Designing a small helical binder against a Rhodococcus phosphatase

This site on a Rhodococcus phosphatase mixes greasy and charged chemistry. Aromatic and aliphatic side chains lie among acids, bases and loops with exposed backbone, so a binder must cover the nonpolar patches without stranding polar groups away from water. We begin with a 76-residue minibinder and mutate the best design so far in each trial. Every structure and outcome here comes from computation, not from a measurement of binding.

Target sequence: MNTRIASPHRETTRLTVSTGNYRTDAAAVIFDLDGVLVDSHPQIDRALQQWAHSRDVDLRTWRQEAHALTDPEFIALVAPHLDMKTETDALRSIEYSLAGTTRAHRGAQQTYGKIPHDLRCIVTSGSRSTVLRRINSAKLPSPRILVAAEDVRYGKPHPEPYLLALEHLRASATEVVVVEDSPAGARAARAAGLAVIGIAETESIRQNLLEEAVVDCIPDLSFLTVTPRSSQSHPDCEGALPRD

Starting binder: MKKLSKEEFYQSFKKAFKDNPPKYIAALAYAVDKHPEEFTEEEKEFVYSLYKRGRIDTDEEFERFFNLVWREYQKQ

The two are predicted to dock like this:
Amino acid sequence: MNTRIASPHRETTRLTVSTGNYRTDAAAVIFDLDGVLVDSHPQIDRALQQWAHSRDVDLRTWRQEAHALTDPEFIALVAPHLDMKTETDALRSIEYSLAGTTRAHRGAQQTYGKIPHDLRCIVTSGSRSTVLRRINSAKLPSPRILVAAEDVRYGKPHPEPYLLALEHLRASATEVVVVEDSPAGARAARAAGLAVIGIAETESIRQNLLEEAVVDCIPDLSFLTVTPRSSQSHPDCEGALPRD
Amino acid sequence: MKKLSKEEFYQSFKKAFKDNPPKYIAALAYAVDKHPEEFTEEEKEFVYSLYKRGRIDTDEEFERFFNLVWREYQKQ
């Protein structure tokens, strides 16, 4: 009998997740880091420029992929003739050195920080040490559950990072919502069976994410509400509003 | 730094590939997925079959794979 997969939400969904156009009950929320929780794309771009400069590597075709792919996969894409370990170590060193000035993305501290630490997770293509430094610099709570580049054999757009996150959360895909800003990340999450809310600062980004069948796009996390779900989900309680 | 000859690139790539074949296969599969119009149907089927398998089994497969990698490198 296979019906246990068909009823994922009843006792395990403790959050209400909403945007202006989307609302669901969820057991947990998974956040991408770069471009979602932290404003790190300029630092990633600077690290790439520094790394590529001394190596005569042309970034014109694939620059944006550095925001979504792991360093070794990105290196395999743009410089397949270079030693992957040597170059991964070099790029990570530059990324780490720049991580100490990372700021939280708009809305991240309020939205991410409000979620109980067992009901939130970070899935990132970044290396663990760099990511933890970015999170700390941005004054975000340390994640109890973090899936970093070192934890997976295949990064985004492969579903593995999100499947591993679901395993750690002990939740089914239908109970969990992902927040992502990249097409590769959205594809990874969708391939794992997860609903995705896109972060899109421009119409171009929004269109690219819509092609990955995200459920909604919002400009930043100030447009996302995540609240505890209660038996009295109808907030008509007189005691909460002292206007008699 | 000067652009490598095809033979110099081949020798460097062959060394790099041996350390982590799945990563290089995934990278080319990603390129195919992003710009499918730049590949024939036969080339796409070949790359996707290697991606599903996660390895290259024969010298003939490696030479075909390398020629695609080289072609992509030449575009940069």
């Amino acid at each position: 009998m296979n019906t246990r997969i068909a009823s994922p939400h009843r006792e395990t969904t403790r959050l209400t997740v909403s945007t202006g156009n989307y609302r669901t009950d969820a057991a947990a929320v998974i956040f991408d880091l770069d471009g979602v929780l932290v404003d790190s794309h300029p630092q990633i771009d600077r690290a790439l420029q520094q790394w590529a400069h001394s190596r005569d590597v042309d970034l014109r075709t694939w620059r944006q992929e550095a925001h979504a792919l792991t360093d070794p996969e990105f290196i395999a894409l743009v410089a397949p003739h270079l030693d992957m370990k040597t170059e991964t170590d070099a790029l990570r060193s530059i990324e780490y050195s720049l991580a100490g000035t990372t700021r939280a993305h708009r809305g991240a501290q309020q939205t991410y920080g409000k979620i109980p630490h067992d009901l939130r997770c970070i899935v990132t293509s970044g290396s663990r040490s760099t990511v933890l430094r970015r999170i700390n610099s941005a004054k975000l709570p340390s994640p109890r559950i973090l899936v970093a580049a070192e934890d997976v054999r295949y990064g985004k757009p492969h579903p593995e990072p999100y499947l591993l996150a679901l395993e750690h959360l002990r939740a089914s895909a239908t109970e969990v919502v992902v927040v992502e800003d990249s097409p590769a990340g959205a594809r990874a999450a969708r391939a794992a069976g997860l609903a995705v809310i896109g972060i899109a600062e421009t119409e171009s980004i929004r269109q690219n994410l819509l092609e990955e069948a995200v459920v909604d796009c919002i400009p930043d996390l100030s447009f996302l509400t995540v609240t505890p779900r209660s038996s009295q989900s109808h907030p008509d309680c007189e005691g909460a509003l002292p206007r008699d | 730094m000067k652009k490598l000859s095809k033979e110099e690139f081949y020798q460097s790539f062959k060394k790099a590939f041996k350390d982590n074949p799945p990563k290089y296969i995934a990278a080319l599969a990603y390129a195919v997925d992003k710009h499918p119009e730049e590949f024939t149907e036969e080339e796409k089927e070949f790359v996707y079959s290697l991606y599903k398998r996660g390895r290259i089994d024969t010298d003939e497969e490696f030479e075909r794979f390398f020629n695609l990698v080289w072609r992509e490198y030449q575009k940069q």

Trial 1. The binder mutations A27Q and H35M give a large predicted loss. Before the change, A27 in helix 2 sits against target A76 and L77, and loop residue H35 rests on target W62. The variant cannot be placed reliably. Glutamine may be too long for the alanine's space, but H35M could also be responsible.

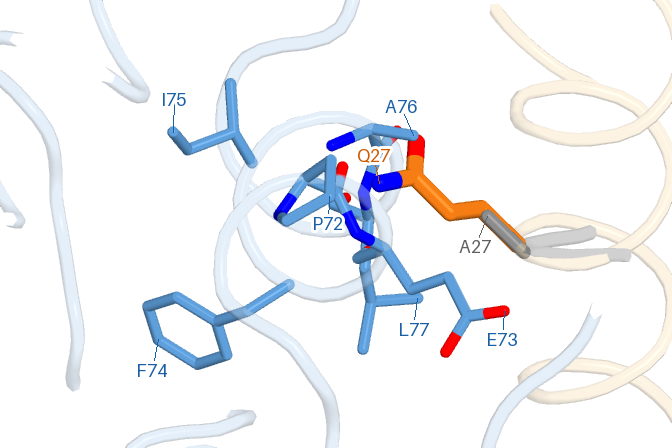
A27Q near target E73, A76 and L77, with the variant laid onto the earlier pose; the old side chain is gray, the new one orange and the target's residues blue. Throughout, dashed lines are the polar contacts of just the one model drawn; the text follows the consensus of the predictions, so the two can differ.

Trial 2. M1H with F13E is predicted to weaken binding greatly. The binder's terminal M1 originally touches target D56, while F13 in helix 1 lies on target P80. No dependable pose emerges for the variant. Putting a charge against a nonpolar proline ring is a plausible cost, although the mutations are not separated.

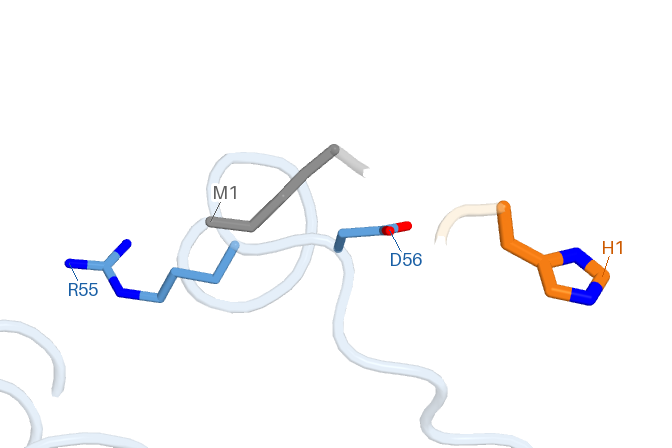
M1H near target R55 and D56, with the variant overlaid on the earlier pose.

Trial 3. For M1L and P22R, the predicted effect is strongly negative. L1 loses methionine's contact with target D56 and finds no lasting replacement. In helix 2, R22 still leans on target Y154, as proline does, but brings a positive charge close to target R153. Repulsion may contribute to the loss.

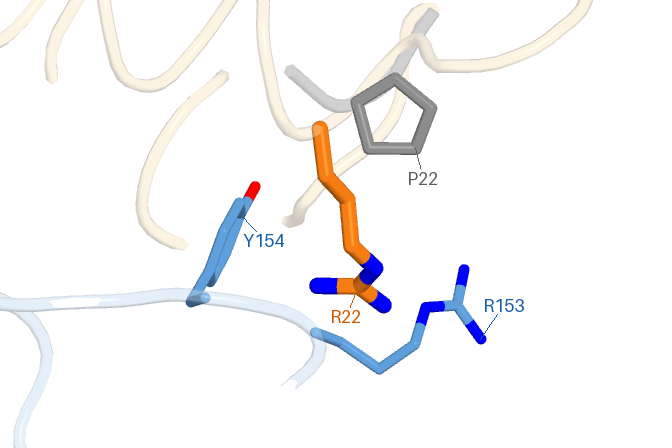
P22R beside target R153 and Y154.

Trial 4. Pairing A27Q with Y73F produces a large predicted loss and leaves the pose uncertain. Y73 in binder helix 4 originally contacts target H81, and phenylalanine removes only its hydroxyl. Since A27Q has now fared badly with different partners, suspicion falls on crowding against target A76 and L77.

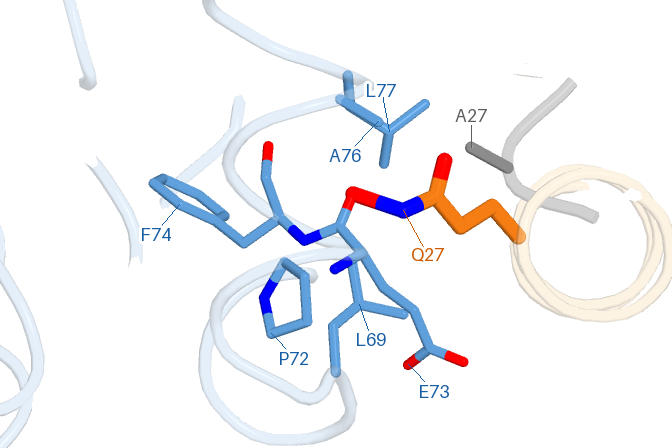
A27Q among target L69, P72, E73, A76 and L77.

Trial 5. P22E and Q76K together are predicted to weaken binding. Binder E22 keeps the contact with target Y154 and forms a salt bridge with target R153. At the binder's tail, Q76 only grazes the target, whereas K76 hydrogen-bonds to target T61. These favorable-looking contacts do not explain the loss.

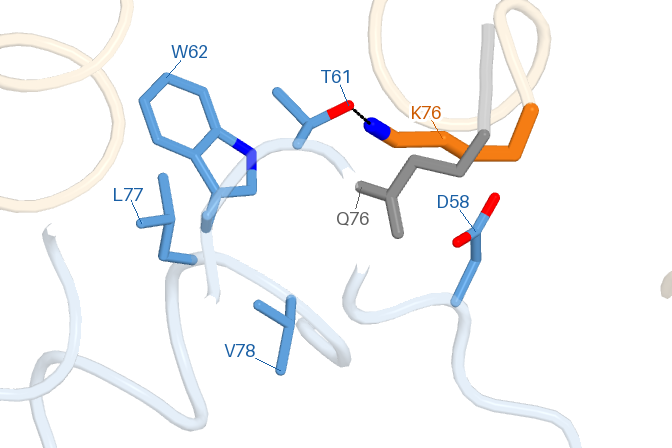
Q76K near target D58, T61, W62, L77 and V78.

Trial 6. With Y24F and A27L, the predicted loss is large, and the complex has no trustworthy pose. Y24 in binder helix 2 normally covers target A76, P80 and M84. Leucine at 27 should suit target A76 and L77 chemically, so its resemblance to the glutamine results suggests a problem of size, though Y24F may share the blame.

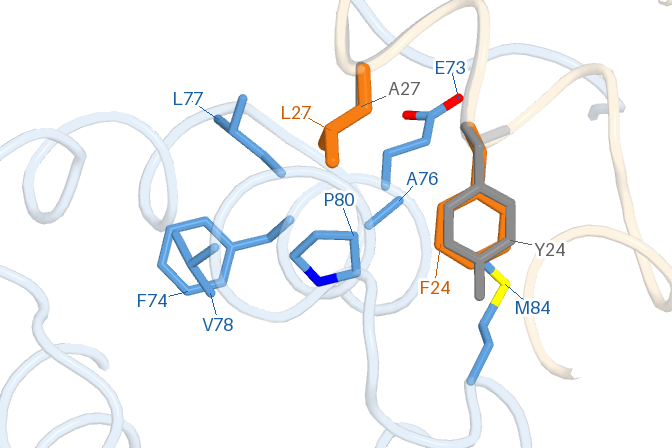
A27L and Y24F near target A76, L77, P80 and M84, with the variant laid onto the earlier pose.

Trial 7. P22Y and Y24H bring a predicted gain. Binder Y22 spreads across target R153 as well as Y154, and the smaller H24 retains tyrosine's contacts with target A76, P80 and M84. Binder A26 also comes against target E73. A smaller ring at 24 may let helix 2 settle better, or the broader face at 22 may help. Both mutations are carried forward.

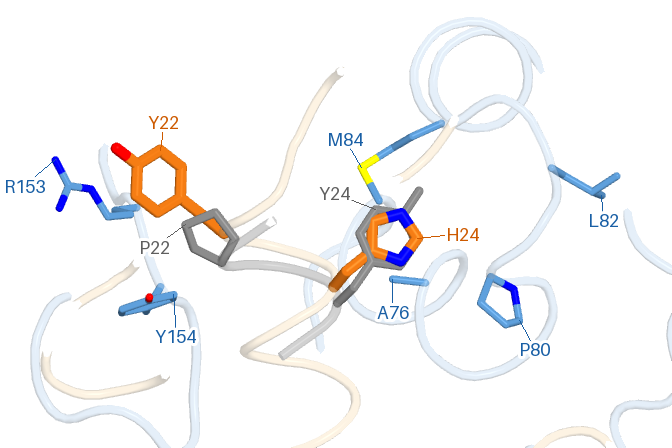
Y24H and P22Y with target A76, P80, M84, R153 and Y154.

Trial 8. The helix 1 mutations F9W and A16S are predicted to strengthen binding. W9 preserves phenylalanine's packing against target P80 and H81 and adds a hydrogen bond to H81. Where A16 merely brushes the same loop, S16 bonds to the backbone of target L82. Both new side chains offer a hydrogen-bond donor, which plausibly suits an exposed loop, and both join the best design so far.

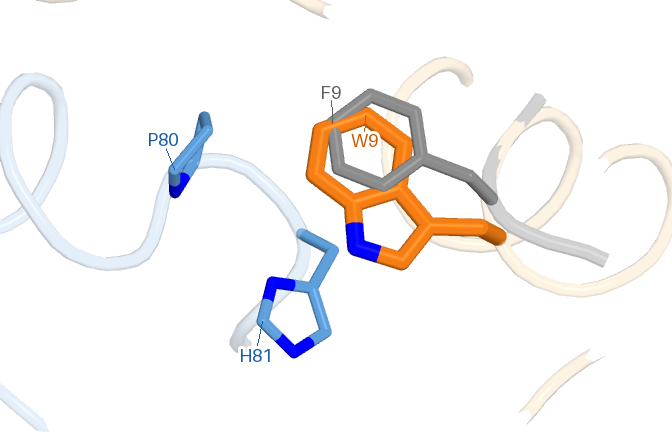
F9W beside target P80 and H81.

Trial 9. For K23R and Y51F, the predicted effect is neutral. In helix 2, R23 keeps lysine's contacts with target P72, M84 and the R153 backbone, and forms a salt bridge with target E73. In helix 3, F51 still lies against target Y154 and H158, but its backbone no longer hydrogen-bonds to Y154. Binder F13 gains contact with target H81, while binder A26 leaves target E73. These changes may cancel, and neither mutation is kept.

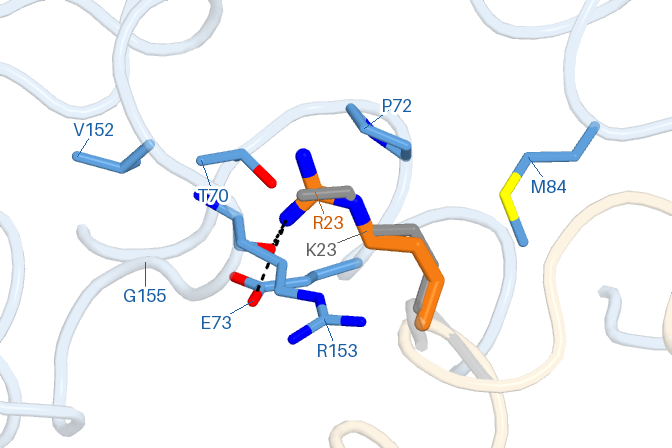
K23R among target P72, E73, M84 and R153.

Trial 10. Combining L4F with H24Y gives a large predicted loss. In the binder's opening loop, F4 presses on target H81, which leucine scarcely reaches. Y24 touches the same target residues as histidine. Nearby, binder S16 loses its bond to target L82, and binder S12 exchanges packing on target H81 for a bond to its backbone. Either larger side chain might be displacing helix 1.

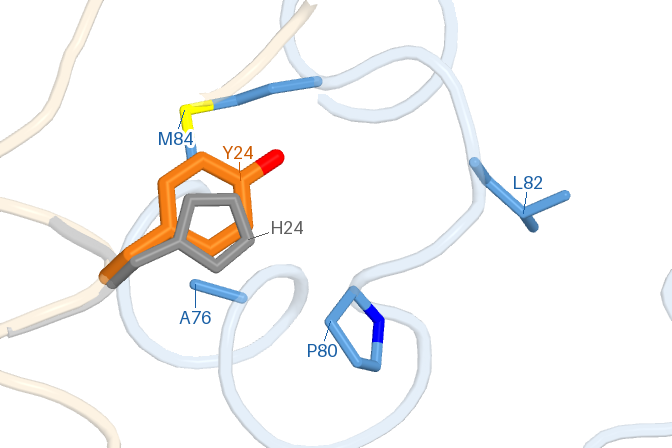
H24Y with target A76, P80, L82 and M84.

Trial 11. D19E together with K23A is predicted to strengthen binding greatly. At the end of helix 1, E19 remains near the like charge of target D83, but its extra methylene lets it touch target M84 and hydrogen-bond to the backbone of M84 and K85. A23 stays against target P72 and E73 while giving up lysine's contacts with target M84 and R153, and binder N20 also leaves M84. The gain could come from the new bonds or from removing a long, charged side chain from the interface. Both mutations are kept.

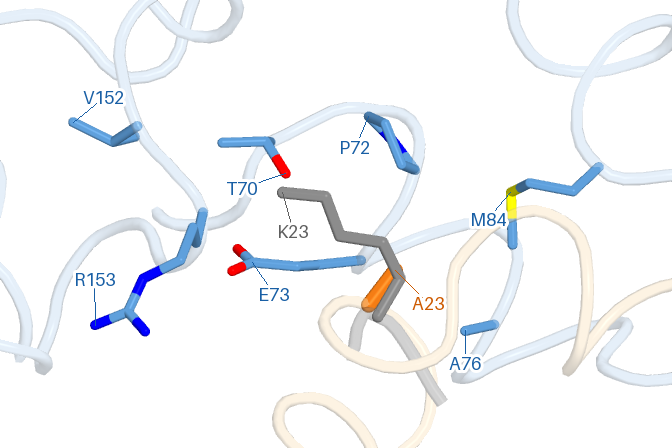
K23A near target P72, E73, A76, M84 and R153.

Trial 12. The predicted effect of F13S and Y30T is strongly negative. Y30 in binder helix 2 spans target W62, E65, L69 and P157 and hydrogen-bonds to E65, whereas threonine reaches only E65. S13 largely loses phenylalanine's hold on target P80. Binder W9 and Y73 also lose interactions with that target loop, despite a new bond from binder K34 to the target T61 backbone. Shrinking both aromatics probably leaves too much nonpolar surface uncovered.

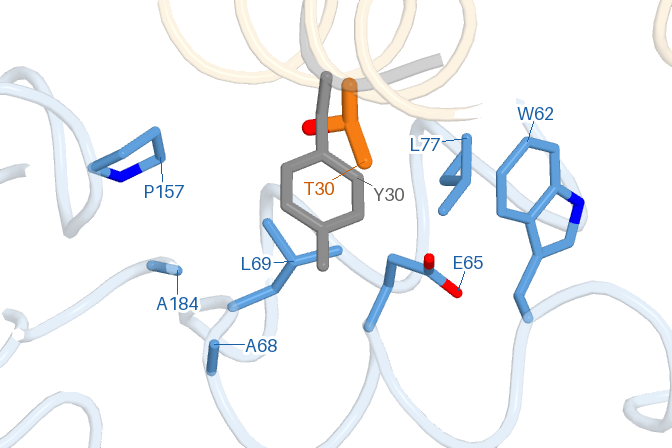
Y30T among target W62, E65, L69 and P157.

Trial 13. A23I and Y51I result in a predicted loss. Binder I23 touches target P72 and E73 just as alanine does, so its bulk buys no new partner. I51 has no persistent contact, abandoning target Y154 and H158. Smaller shifts elsewhere go both ways. Because phenylalanine preserves the packing at 51, the missing ring is a reasonable suspect, though crowding at 23 is also possible.

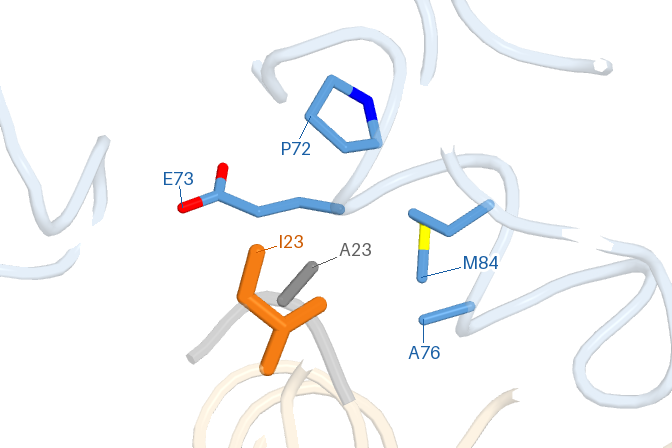
A23I beside target P72, E73, A76 and M84.

Trial 14. W9F and Q76L leave predicted binding about unchanged and are not adopted. Binder F9 still covers target P80 and H81 without tryptophan's hydrogen bond. L76 settles against target T61 and V78, where glutamine is only loosely engaged, and binder L4 meets target H81. Either the W9 bond matters little or the extra packing compensates.

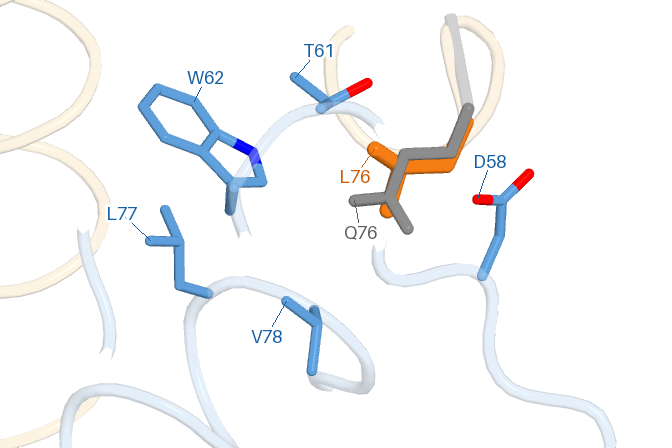
Q76L near target D58, T61, W62, L77 and V78.

Trial 15. With N20Y and Y22L, the predicted effect is neutral, so the best design so far stands. Binder L22 covers target R153 and Y154 as tyrosine does, suggesting that a ring is optional here. In the binder's preceding loop, Y20 reaches target M84 and K85, which asparagine touches faintly or not at all. However, binder E19 loses its packing and hydrogen bond with M84, so one contact may simply replace another.

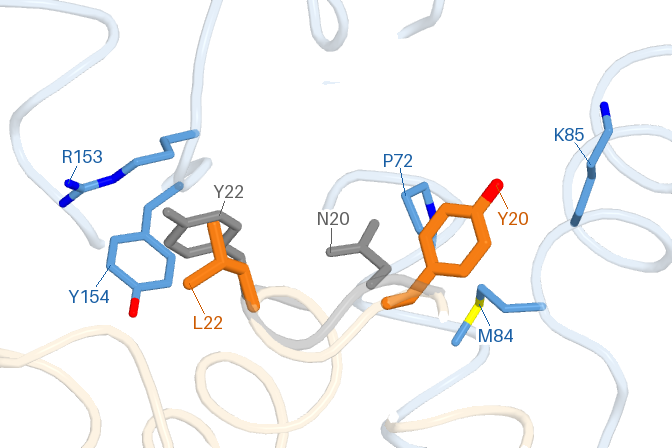
Y22L and N20Y with target P72, M84, K85, R153 and Y154.

Trial 16. E19K and Y30Q are predicted to weaken binding greatly. Binder K19 removes the like-charge pairing with target D83, but loses the backbone bonds to target M84 and K85 and hardly meets the surface. Q30 retains only packing on target E65. The parallel with threonine suggests that polar side chains without a ring cannot replace Y30, although neither substitution is tested alone.

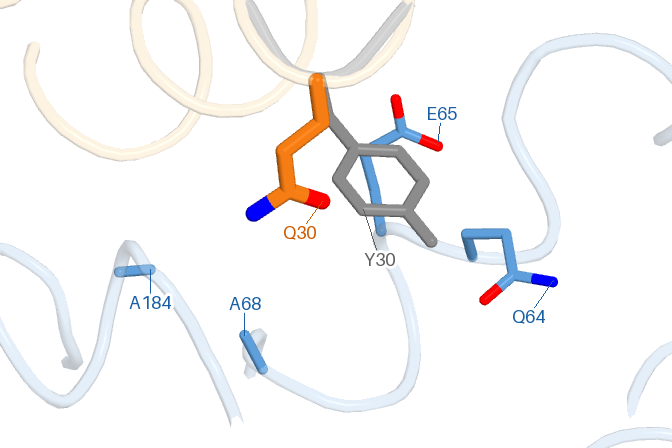
Y30Q near target Q64, E65, A68 and A184, with the old binder laid onto the new pose.

Trial 17. The reversions E19D and Y22P give essentially no predicted change and are not retained. Binder P22 touches target R153 and Y154, like tyrosine. D19 stays near target D83 but loses the contacts with target M84 and K85. Unless the reversions offset each other, those contacts are dispensable, which points toward K23A and Y24H as the more important halves of their earlier pairs.

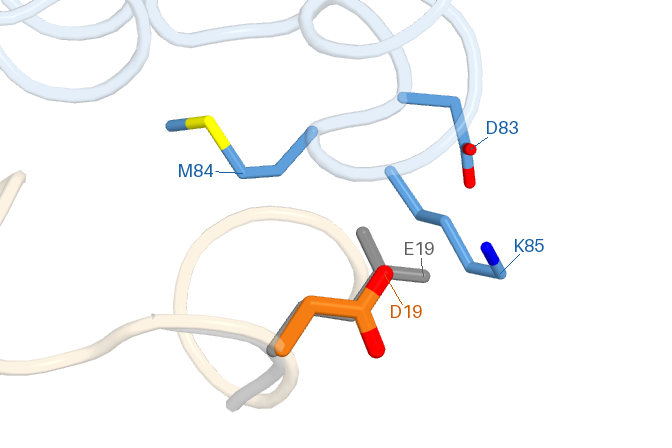
E19D beside target D83, M84 and K85.

The best design overall is the one from trial 11, carrying F9W, A16S, D19E, P22Y, K23A and Y24H. It shows a large predicted gain over the start, and its interface is modelled with confidence.

Final binder: MKKLSKEEWYQSFKKSFKENPYAHIAALAYAVDKHPEEFTEEEKEFVYSLYKRGRIDTDEEFERFFNLVWREYQKQ

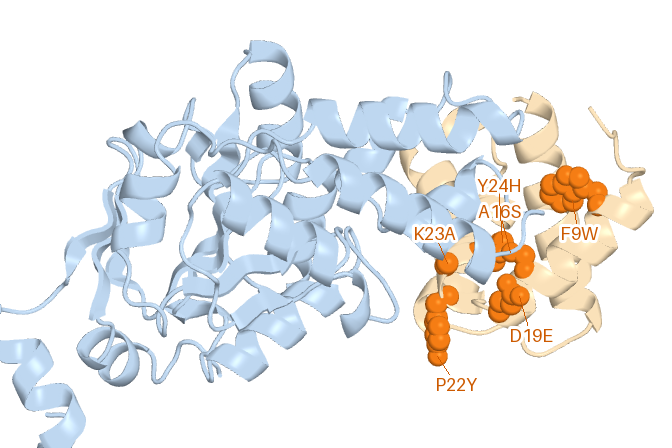
The final complex, with the target pale blue, the binder pale orange and the side chains that differ from the start as orange spheres.

What does this target want? The predictions favor a helix 2 that is compact where it crosses target P72, E73, A76 and L77: alanine at binder positions 23 and 27, with histidine rather than tyrosine at 24. They favor large rings on either side, with binder Y30 covering target W62, L69 and P157 while bonding to E65, and an aromatic at binder 51 against target Y154 and H158. Around the target loop containing P80 and H81, they favor aromatics at binder 9 and 13, supported by V69 and Y73, and a serine at 16 to meet the backbone. Binder D33 and K34 add salt bridges to target R187 and E65, though neither is tested.

Binder position 22 appears to accept proline, leucine or tyrosine, and 19 either acid. The predictions discourage a charge at 22, anything bulky at 27, and loss of the ring at 13, 30 or 51. Since all mutations come in pairs, these preferences are inferences, but together they favor close fit and nonpolar coverage over simply adding salt bridges or hydrogen bonds.